The target is a putative transcriptional regulator from Gynuella sunshinyii.

Target sequence: MRKQLPDNIHLNIFPLPPVLSQQQFSEYVGVSSDTVRGWVEQRTLPTIKIGRQRYINIVGLTDALNNGKSRFCKGDYKS

Starting antibody Fv, numbered sequentially along each chain: VH: QVQLQESGPGLVKPSETLSLTCSVSGGSLRDYRWTWIRQPPGKGLEWVGYIYYSGTAEYNPSLKSRITISVAPSKNHFSLELTSMTAADTAVYYCARPKAPMTGSLEYWGQGTLVTVSS VL: DIVMTQSPVSLPVTPGEPASISCNSSQSLLGIFYLNYLDWYLQKPGQSPKLMIYFASNRAFGVPDRFSGSGSGTDFTLKISRVEAEDVGVYYCMQSVEPPYTFGPGTRVDIK

Computed backbone of the complex, before any changes:
Amino acid sequence: MRKQLPDNIHLNIFPLPPVLSQQQFSEYVGVSSDTVRGWVEQRTLPTIKIGRQRYINIVGLTDALNNGKSRFCKGDYKS
Amino acid sequence: QVQLQESGPGLVKPSETLSLTCSVSGGSLRDYRWTWIRQPPGKGLEWVGYIYYSGTAEYNPSLKSRITISVAPSKNHFSLELTSMTAADTAVYYCARPKAPMTGSLEYWGQGTLVTVSS
Amino acid sequence: DIVMTQSPVSLPVTPGEPASISCNSSQSLLGIFYLNYLDWYLQKPGQSPKLMIYFASNRAFGVPDRFSGSGSGTDFTLKISRVEAEDVGVYYCMQSVEPPYTFGPGTRVDIK
């Protein structure tokens, strides 16, 4: 099923870097950085570890959305 | 600090086209859903539509093909055209910017401009 | 289109007492990451609307902590723990989970 992305995420409107810091992602979504950290800790988002820091995997997020994932839940992403 | 200001005629004749401009200062047009809202006198708020810097727009179906929203990047403006005006289109028109690129929560608002459709 | 309703239509209040406003949507406002795309706005007489609450429960910049939002899915509440004279105006809820964005009809809060 090919659908436009939900209105609350328009990842295809601008090219985004393939990864974003948790702070950068929080600013784009409009939530606190603590909220994004909670999502990462609860495995709600696709992430990638670069060195000792964990970044939002924008490629993974975009792929999930393009494949029809409309809800991101606690535990959706396993390490 | 981001500031928005509407400009345009306060009086429009029936069947004519309304043209409003929102001037944006204190920030650029990138990365937001630049939004128009209207409010008939004494009534509630109605979302008219929004536009991204890219030119991608969403419009209220109740206004259908009468709306065009556009951006003027070089002037840091975005605008609204509404054709075939009737008395039902008399309203205060607001421009607004959301809090963040991926939300529609409207944090910054212009002061509003009353547009009256004369009979 | 998502229909938004509010109650009460009018809410006369005594300063210092609590107030509560309800908002209901015809469809769930849960979007990505279990965020509720529900805002509350206050429009004081003669002014532009002001964002008070976003994502159902987050206070916008400069909003006093006597304002709180709660709810999820289709049922939402705005509470004012102790109403002040400056809180008078019309309160609107709005959904932004999908276009067209839609507002509730408004709740008028006035001093008795």

All structures and outcomes here are predictions, with no affinity measurement behind them.

## Light L35I and F55A

We begin with light L35I and F55A, and the modelled interface deteriorates sharply. In the starting design, light L35 rests on target V31 and W39, while light F55 covers target G30 and V31. The candidate has no reliable pose. Perhaps reshaping the leucine and removing the ring leaves this patch poorly covered, but we cannot separate the effects.

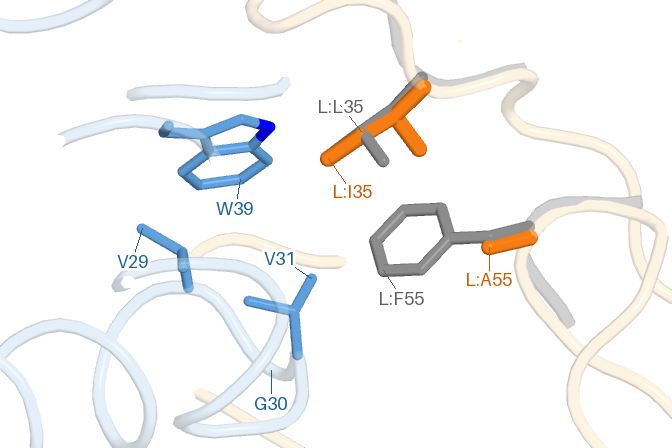
Light L35I and F55A near target G30, V31 and W39, with old side chains gray, new ones orange and target residues blue. Only one of the repeated predictions is pictured each time, with dashes for its possible hydrogen bonds; a bond that most other predictions lack is treated as absent in the text.

## Heavy P101L and M102L

With heavy P101L and M102L, the candidate is predicted to bind worse. Both positions in CDR-H3 still touch target Y28, and 102 keeps its backbone hydrogen bond there. Leucine at 102 gains target N8 and F14 but gives up I9 and L11. That trade may be unfavorable, or the loop may miss proline's rigidity.

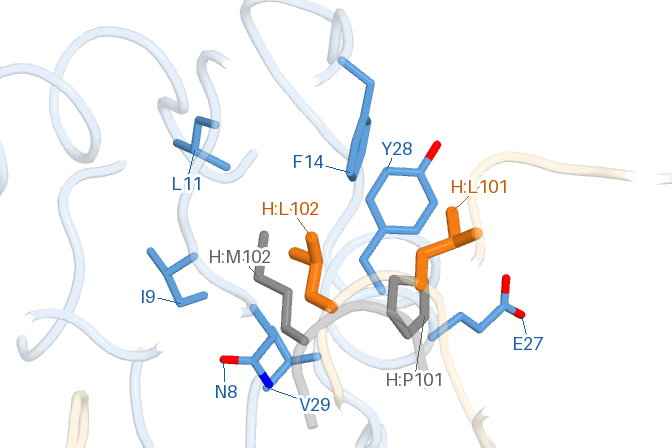
Heavy P101L and M102L beside target N8, I9, L11, F14 and Y28.

## Light Y34G

Light Y34G improves the modelled interface and becomes the current lead. The tyrosine in CDR-L1 lies against target C73, whereas glycine only grazes target R71. The gains are next door: light I32 adds contact with target S70 and a backbone hydrogen bond with F72, and light F33 reaches target V29. Glycine's flexibility plausibly lets the loop settle closer.

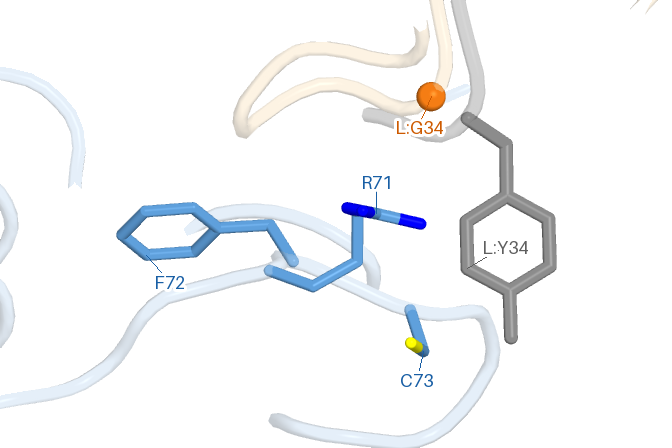
Light Y34G with target R71, F72 and C73.

## Heavy R33N, light L35F and P99Q

Combining heavy R33N with light L35F and P99Q gives much worse predicted binding, with no dependable pose. In the current lead, heavy R33 hardly reaches target H10, and light P99 has no consistent contact. Light L35 sits on target V31 and W39, so crowding by phenylalanine is one possibility, though any of these substitutions could contribute.

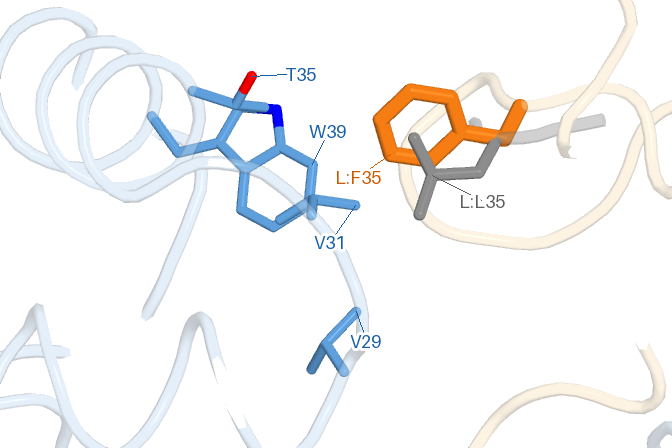
Light L35F with target V29, V31, T35 and W39.

## Heavy S54D

Heavy S54D leaves the modelled interface essentially unchanged, so we keep the current lead. Serine and aspartate alike only brush target I13. This CDR-H2 position seems peripheral enough for a short side chain to carry a charge without consequence.

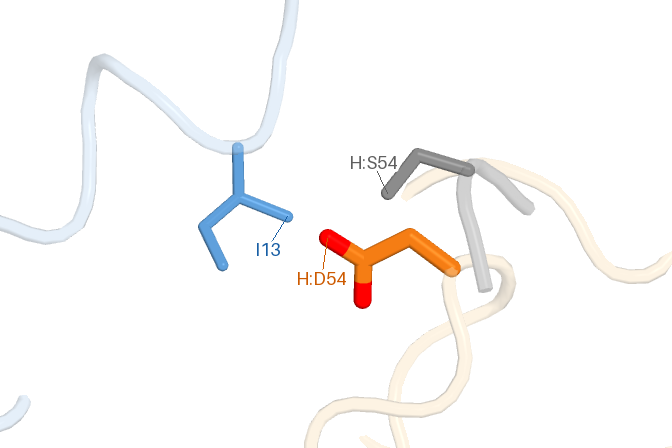
Heavy S54D beside target I13.

## Heavy Y52I and light Y54T

Next come heavy Y52I and light Y54T, and predicted binding stays about level. Isoleucine keeps the tyrosine's contact with target I13 and adds F14, while the light framework substitution drops a faint touch on target G30. Heavy K99 picks up G30, but heavy D31, heavy T56 and light F33 lose contacts. Gains and losses may cancel, and neither substitution is kept.

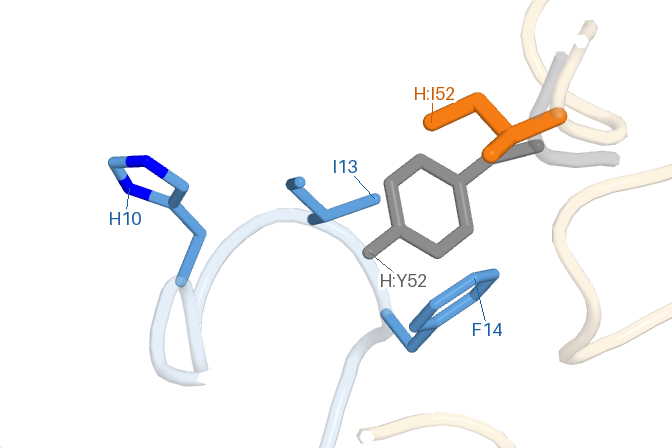
Heavy Y52I with target H10, I13 and F14.

## Heavy D31G

For heavy D31G, the prediction is worse binding. Aspartate in CDR-H1 lies against the ring of target F14, which glycine scarcely reaches. Even a polar side chain can supply useful packing, and glycine may also loosen the loop.

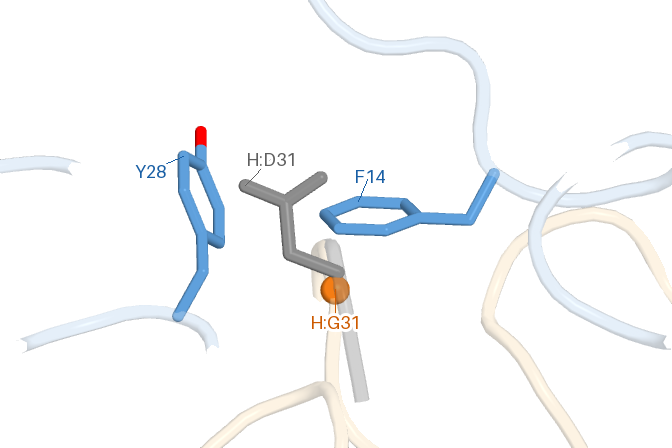
Heavy D31G near target F14 and Y28.

## Heavy Y50H and S54E, light I32V

The modelled interface improves with heavy Y50H, heavy S54E and light I32V, and all of them enter the current lead. Heavy 50 stays marginal, while the longer glutamate at heavy 54 now leans on target I13. Light V32 trades target L65 for P6 and I9, keeping S70 and the backbone hydrogen bond with F72.

Nearby, light L30 reaches target R71, light F33 meets target I9, and heavy R33 hydrogen-bonds to the backbone of target N8. The fit looks closer, but no single substitution can claim the credit.

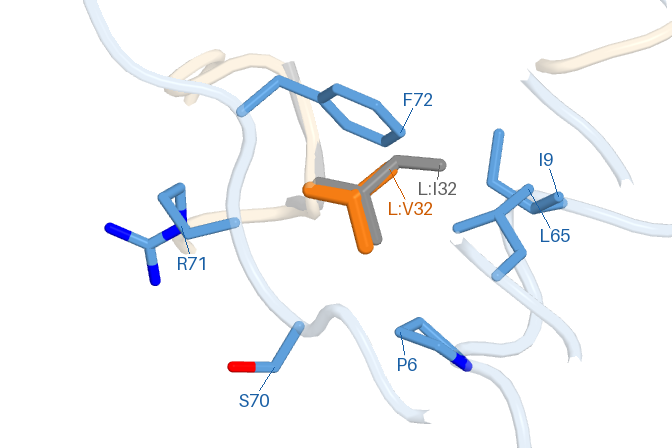
Light I32V among target P6, I9, L65, S70 and F72.

## Heavy M102W and light Y101N

A candidate carrying heavy M102W and light Y101N is predicted to bind better, and becomes the current lead. Tryptophan retains methionine's contacts with target L11, Y28 and V29, including the backbone hydrogen bond to Y28, and extends to I9, F14, L16 and F25. Its broad ring suits this hydrophobic pocket.

Meanwhile, light N101 gives up the tyrosine's hydrogen bond and packing with target D7, and heavy R33 loses its salt bridge to D7. The added burial probably outweighs those losses, although the substitutions are only seen together.

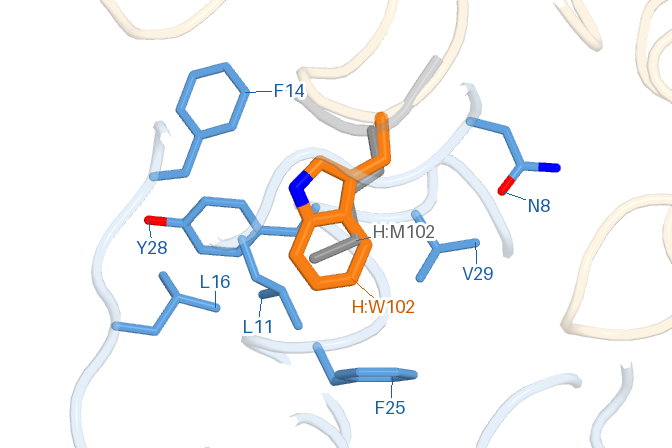
Heavy M102W among target L11, F14, L16, F25, Y28 and V29.

## Heavy T103V and light L35F

Heavy T103V together with light L35F makes the modelled interface deteriorate markedly. Heavy 103 touches the target only lightly either way. Phenylalanine at light 35 still meets target V31 and W39, but light F33 loses target L61 and light F55 loses V31. The ring may displace its neighbors, though no replacement of light L35 has been tested alone.

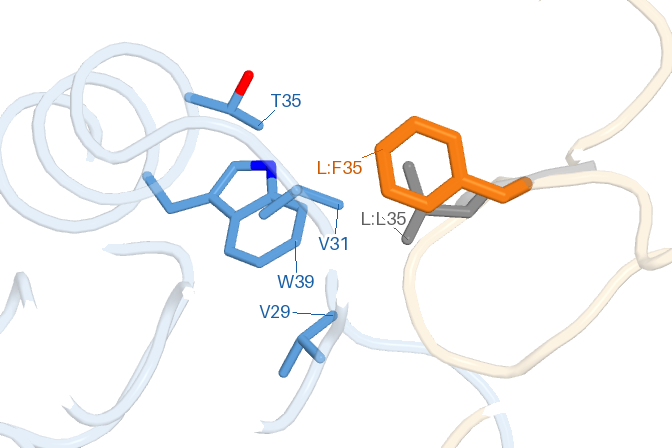
Light L35F beside target V31, T35 and W39.

## Light V32F

Light V32F is predicted to bind far worse. The ring reaches target L61 and L65, but contact with S70 and the backbone hydrogen bond with F72 disappear. Light L30 and G31 also let go of target R71, and heavy D31 leaves target F14. The extra bulk seems to pry CDR-L1 away from the target backbone.

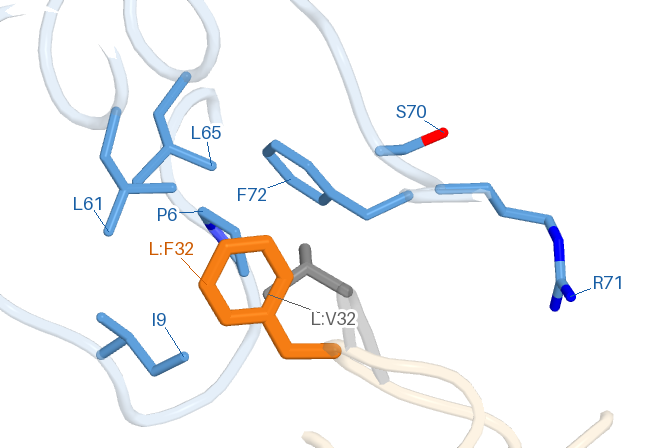
Light V32F among target L61, L65, S70, R71 and F72.

## Heavy E54S and W102L

Predicted binding weakens with heavy E54S and W102L. Serine slips off target I13. Leucine keeps the backbone hydrogen bond with target Y28 but no longer reaches I9, L16 or F25. Heavy R33 also loses its bond to target N8, although light V32 gains target L65. An underfilled pocket is a reasonable explanation, with heavy 54 possibly contributing.

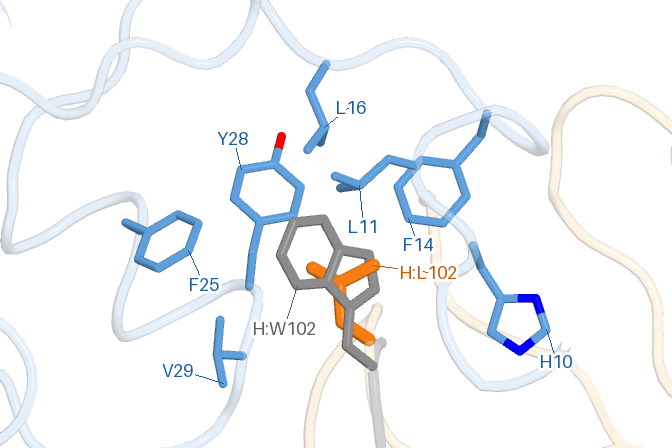
Heavy W102L with target L11, F14, L16, F25 and Y28.

## Light V32E

With light V32E, the modelled interface deteriorates severely, and no convincing pose emerges. Valine sits among target P6, I9, S70 and F72, a largely nonpolar setting. Burying a carboxylate there would probably cost water interactions that these neighbors cannot replace.

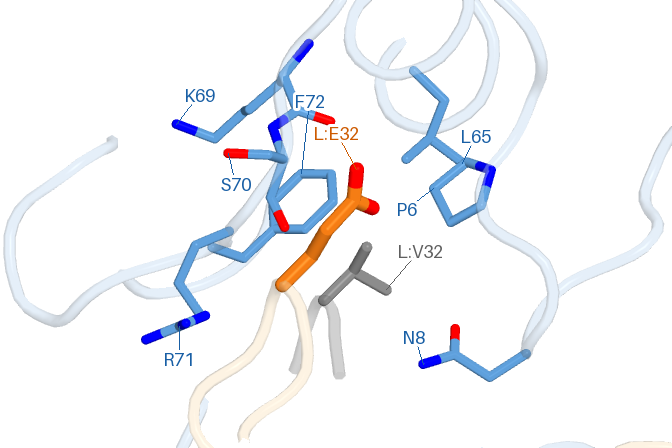
Light V32E laid onto the earlier design's pose, near target P6, L65, S70 and F72.

## Heavy Y32D

Heavy Y32D is predicted to bind much worse. The tyrosine only skims target F14, and aspartate makes no stable contact. The losses lie on the other chain, where light Y37, F55 and P99 part from target N8, G30 and D7, respectively. Local contacts do not explain this; the tyrosine may support the antibody's own loops.

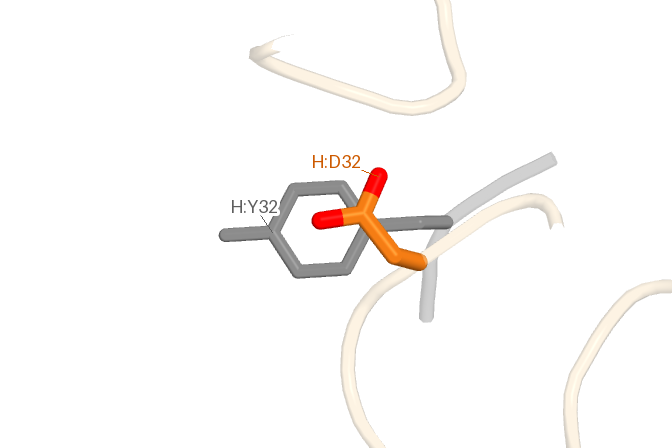
Heavy Y32D, with the old binder laid onto the new pose and no target residue close enough to draw.

## Heavy A100G, light Y37L and E98T

Heavy A100G, light Y37L and light E98T together bring a large decline in predicted binding. Glycine loses alanine's slight contact with target V29 and G30, and light 37 shifts from target N8 to D7. Threonine removes a like-charge approach to D7, but also the packing there. Light V32 exchanges target I9 for D7, and light P99 leaves D7. This suggests an unfavorable rearrangement that we cannot assign to one substitution.

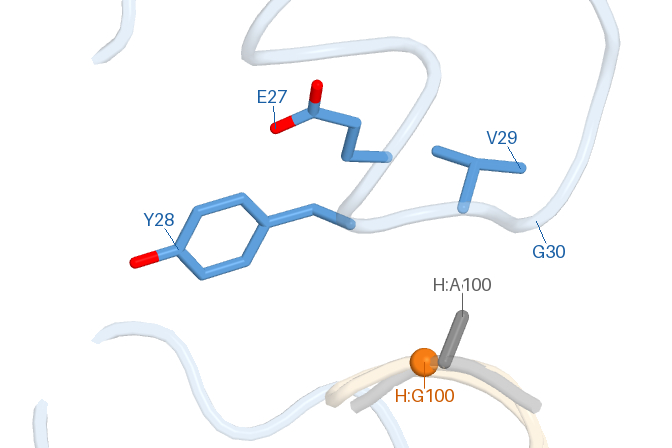
Heavy A100G along target E27, Y28, V29 and G30.

## Heavy E54G and light Y37F

Under heavy E54G and light Y37F, the modelled interface deteriorates greatly. Glycine loses target I13, while phenylalanine still rests on target N8 without the hydroxyl. Heavy T56 also leaves I13, heavy D31 leaves target F14, and light G31 loses its hydrogen bond to target R71. A looser CDR-H2 or the missing hydroxyl could be responsible.

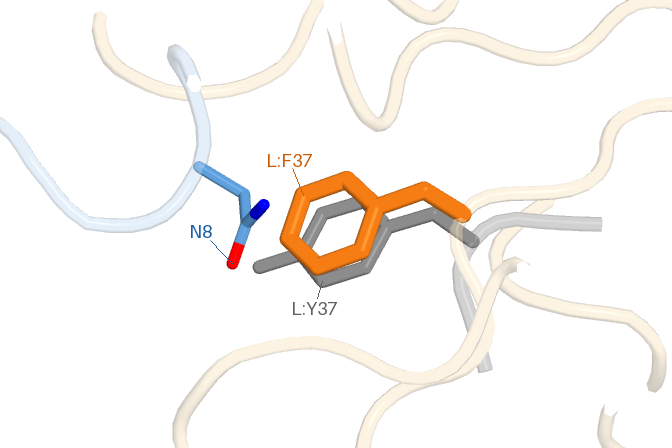
Light Y37F beside target N8.

## What the target asks for

The best design carries heavy Y50H, S54E and M102W with light I32V, Y34G and Y101N. It has a confidently modelled interface and is predicted to bind far better than the starting antibody.

Its sequence is: VH: QVQLQESGPGLVKPSETLSLTCSVSGGSLRDYRWTWIRQPPGKGLEWVGHIYYEGTAEYNPSLKSRITISVAPSKNHFSLELTSMTAADTAVYYCARPKAPWTGSLEYWGQGTLVTVSS VL: DIVMTQSPVSLPVTPGEPASISCNSSQSLLGVFGLNYLDWYLQKPGQSPKLMIYFASNRAFGVPDRFSGSGSGTDFTLKISRVEAEDVGVYYCMQSVEPPNTFGPGTRVDIK

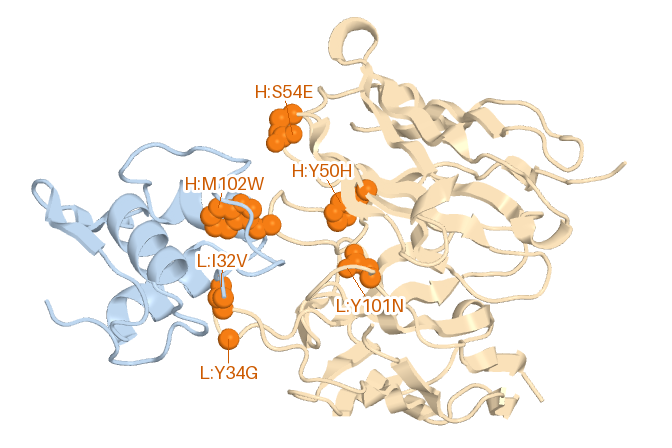
The whole final complex, with the target pale blue, the binder pale orange and side chains that differ from the start as orange spheres.

The predictions favor a large aromatic at heavy 102, filling the pocket lined by target I9, L11, F14, L16, F25, Y28 and V29. In CDR-L1, they favor a compact hydrophobic residue at light 32, with its backbone bonded to target F72, and glycine at light 34. Between them, light F33 spans target F25, W39, L45, L61 and F72.

Around that core, the better-scoring candidates keep light L35 and F55 over target V31, light Y37 on target N8, and heavy D31, Y52 and E54 along target I13 and F14. Hydrogen bonds to target D7 appear expendable when packing improves elsewhere.

The predictions argue against an aromatic ring or a negative charge at light 32, glycine at heavy 31, and aspartate at heavy 32. More tentatively, since these substitutions come only in combinations, they also disfavor leucine at heavy 102 and replacing light L35 or Y37.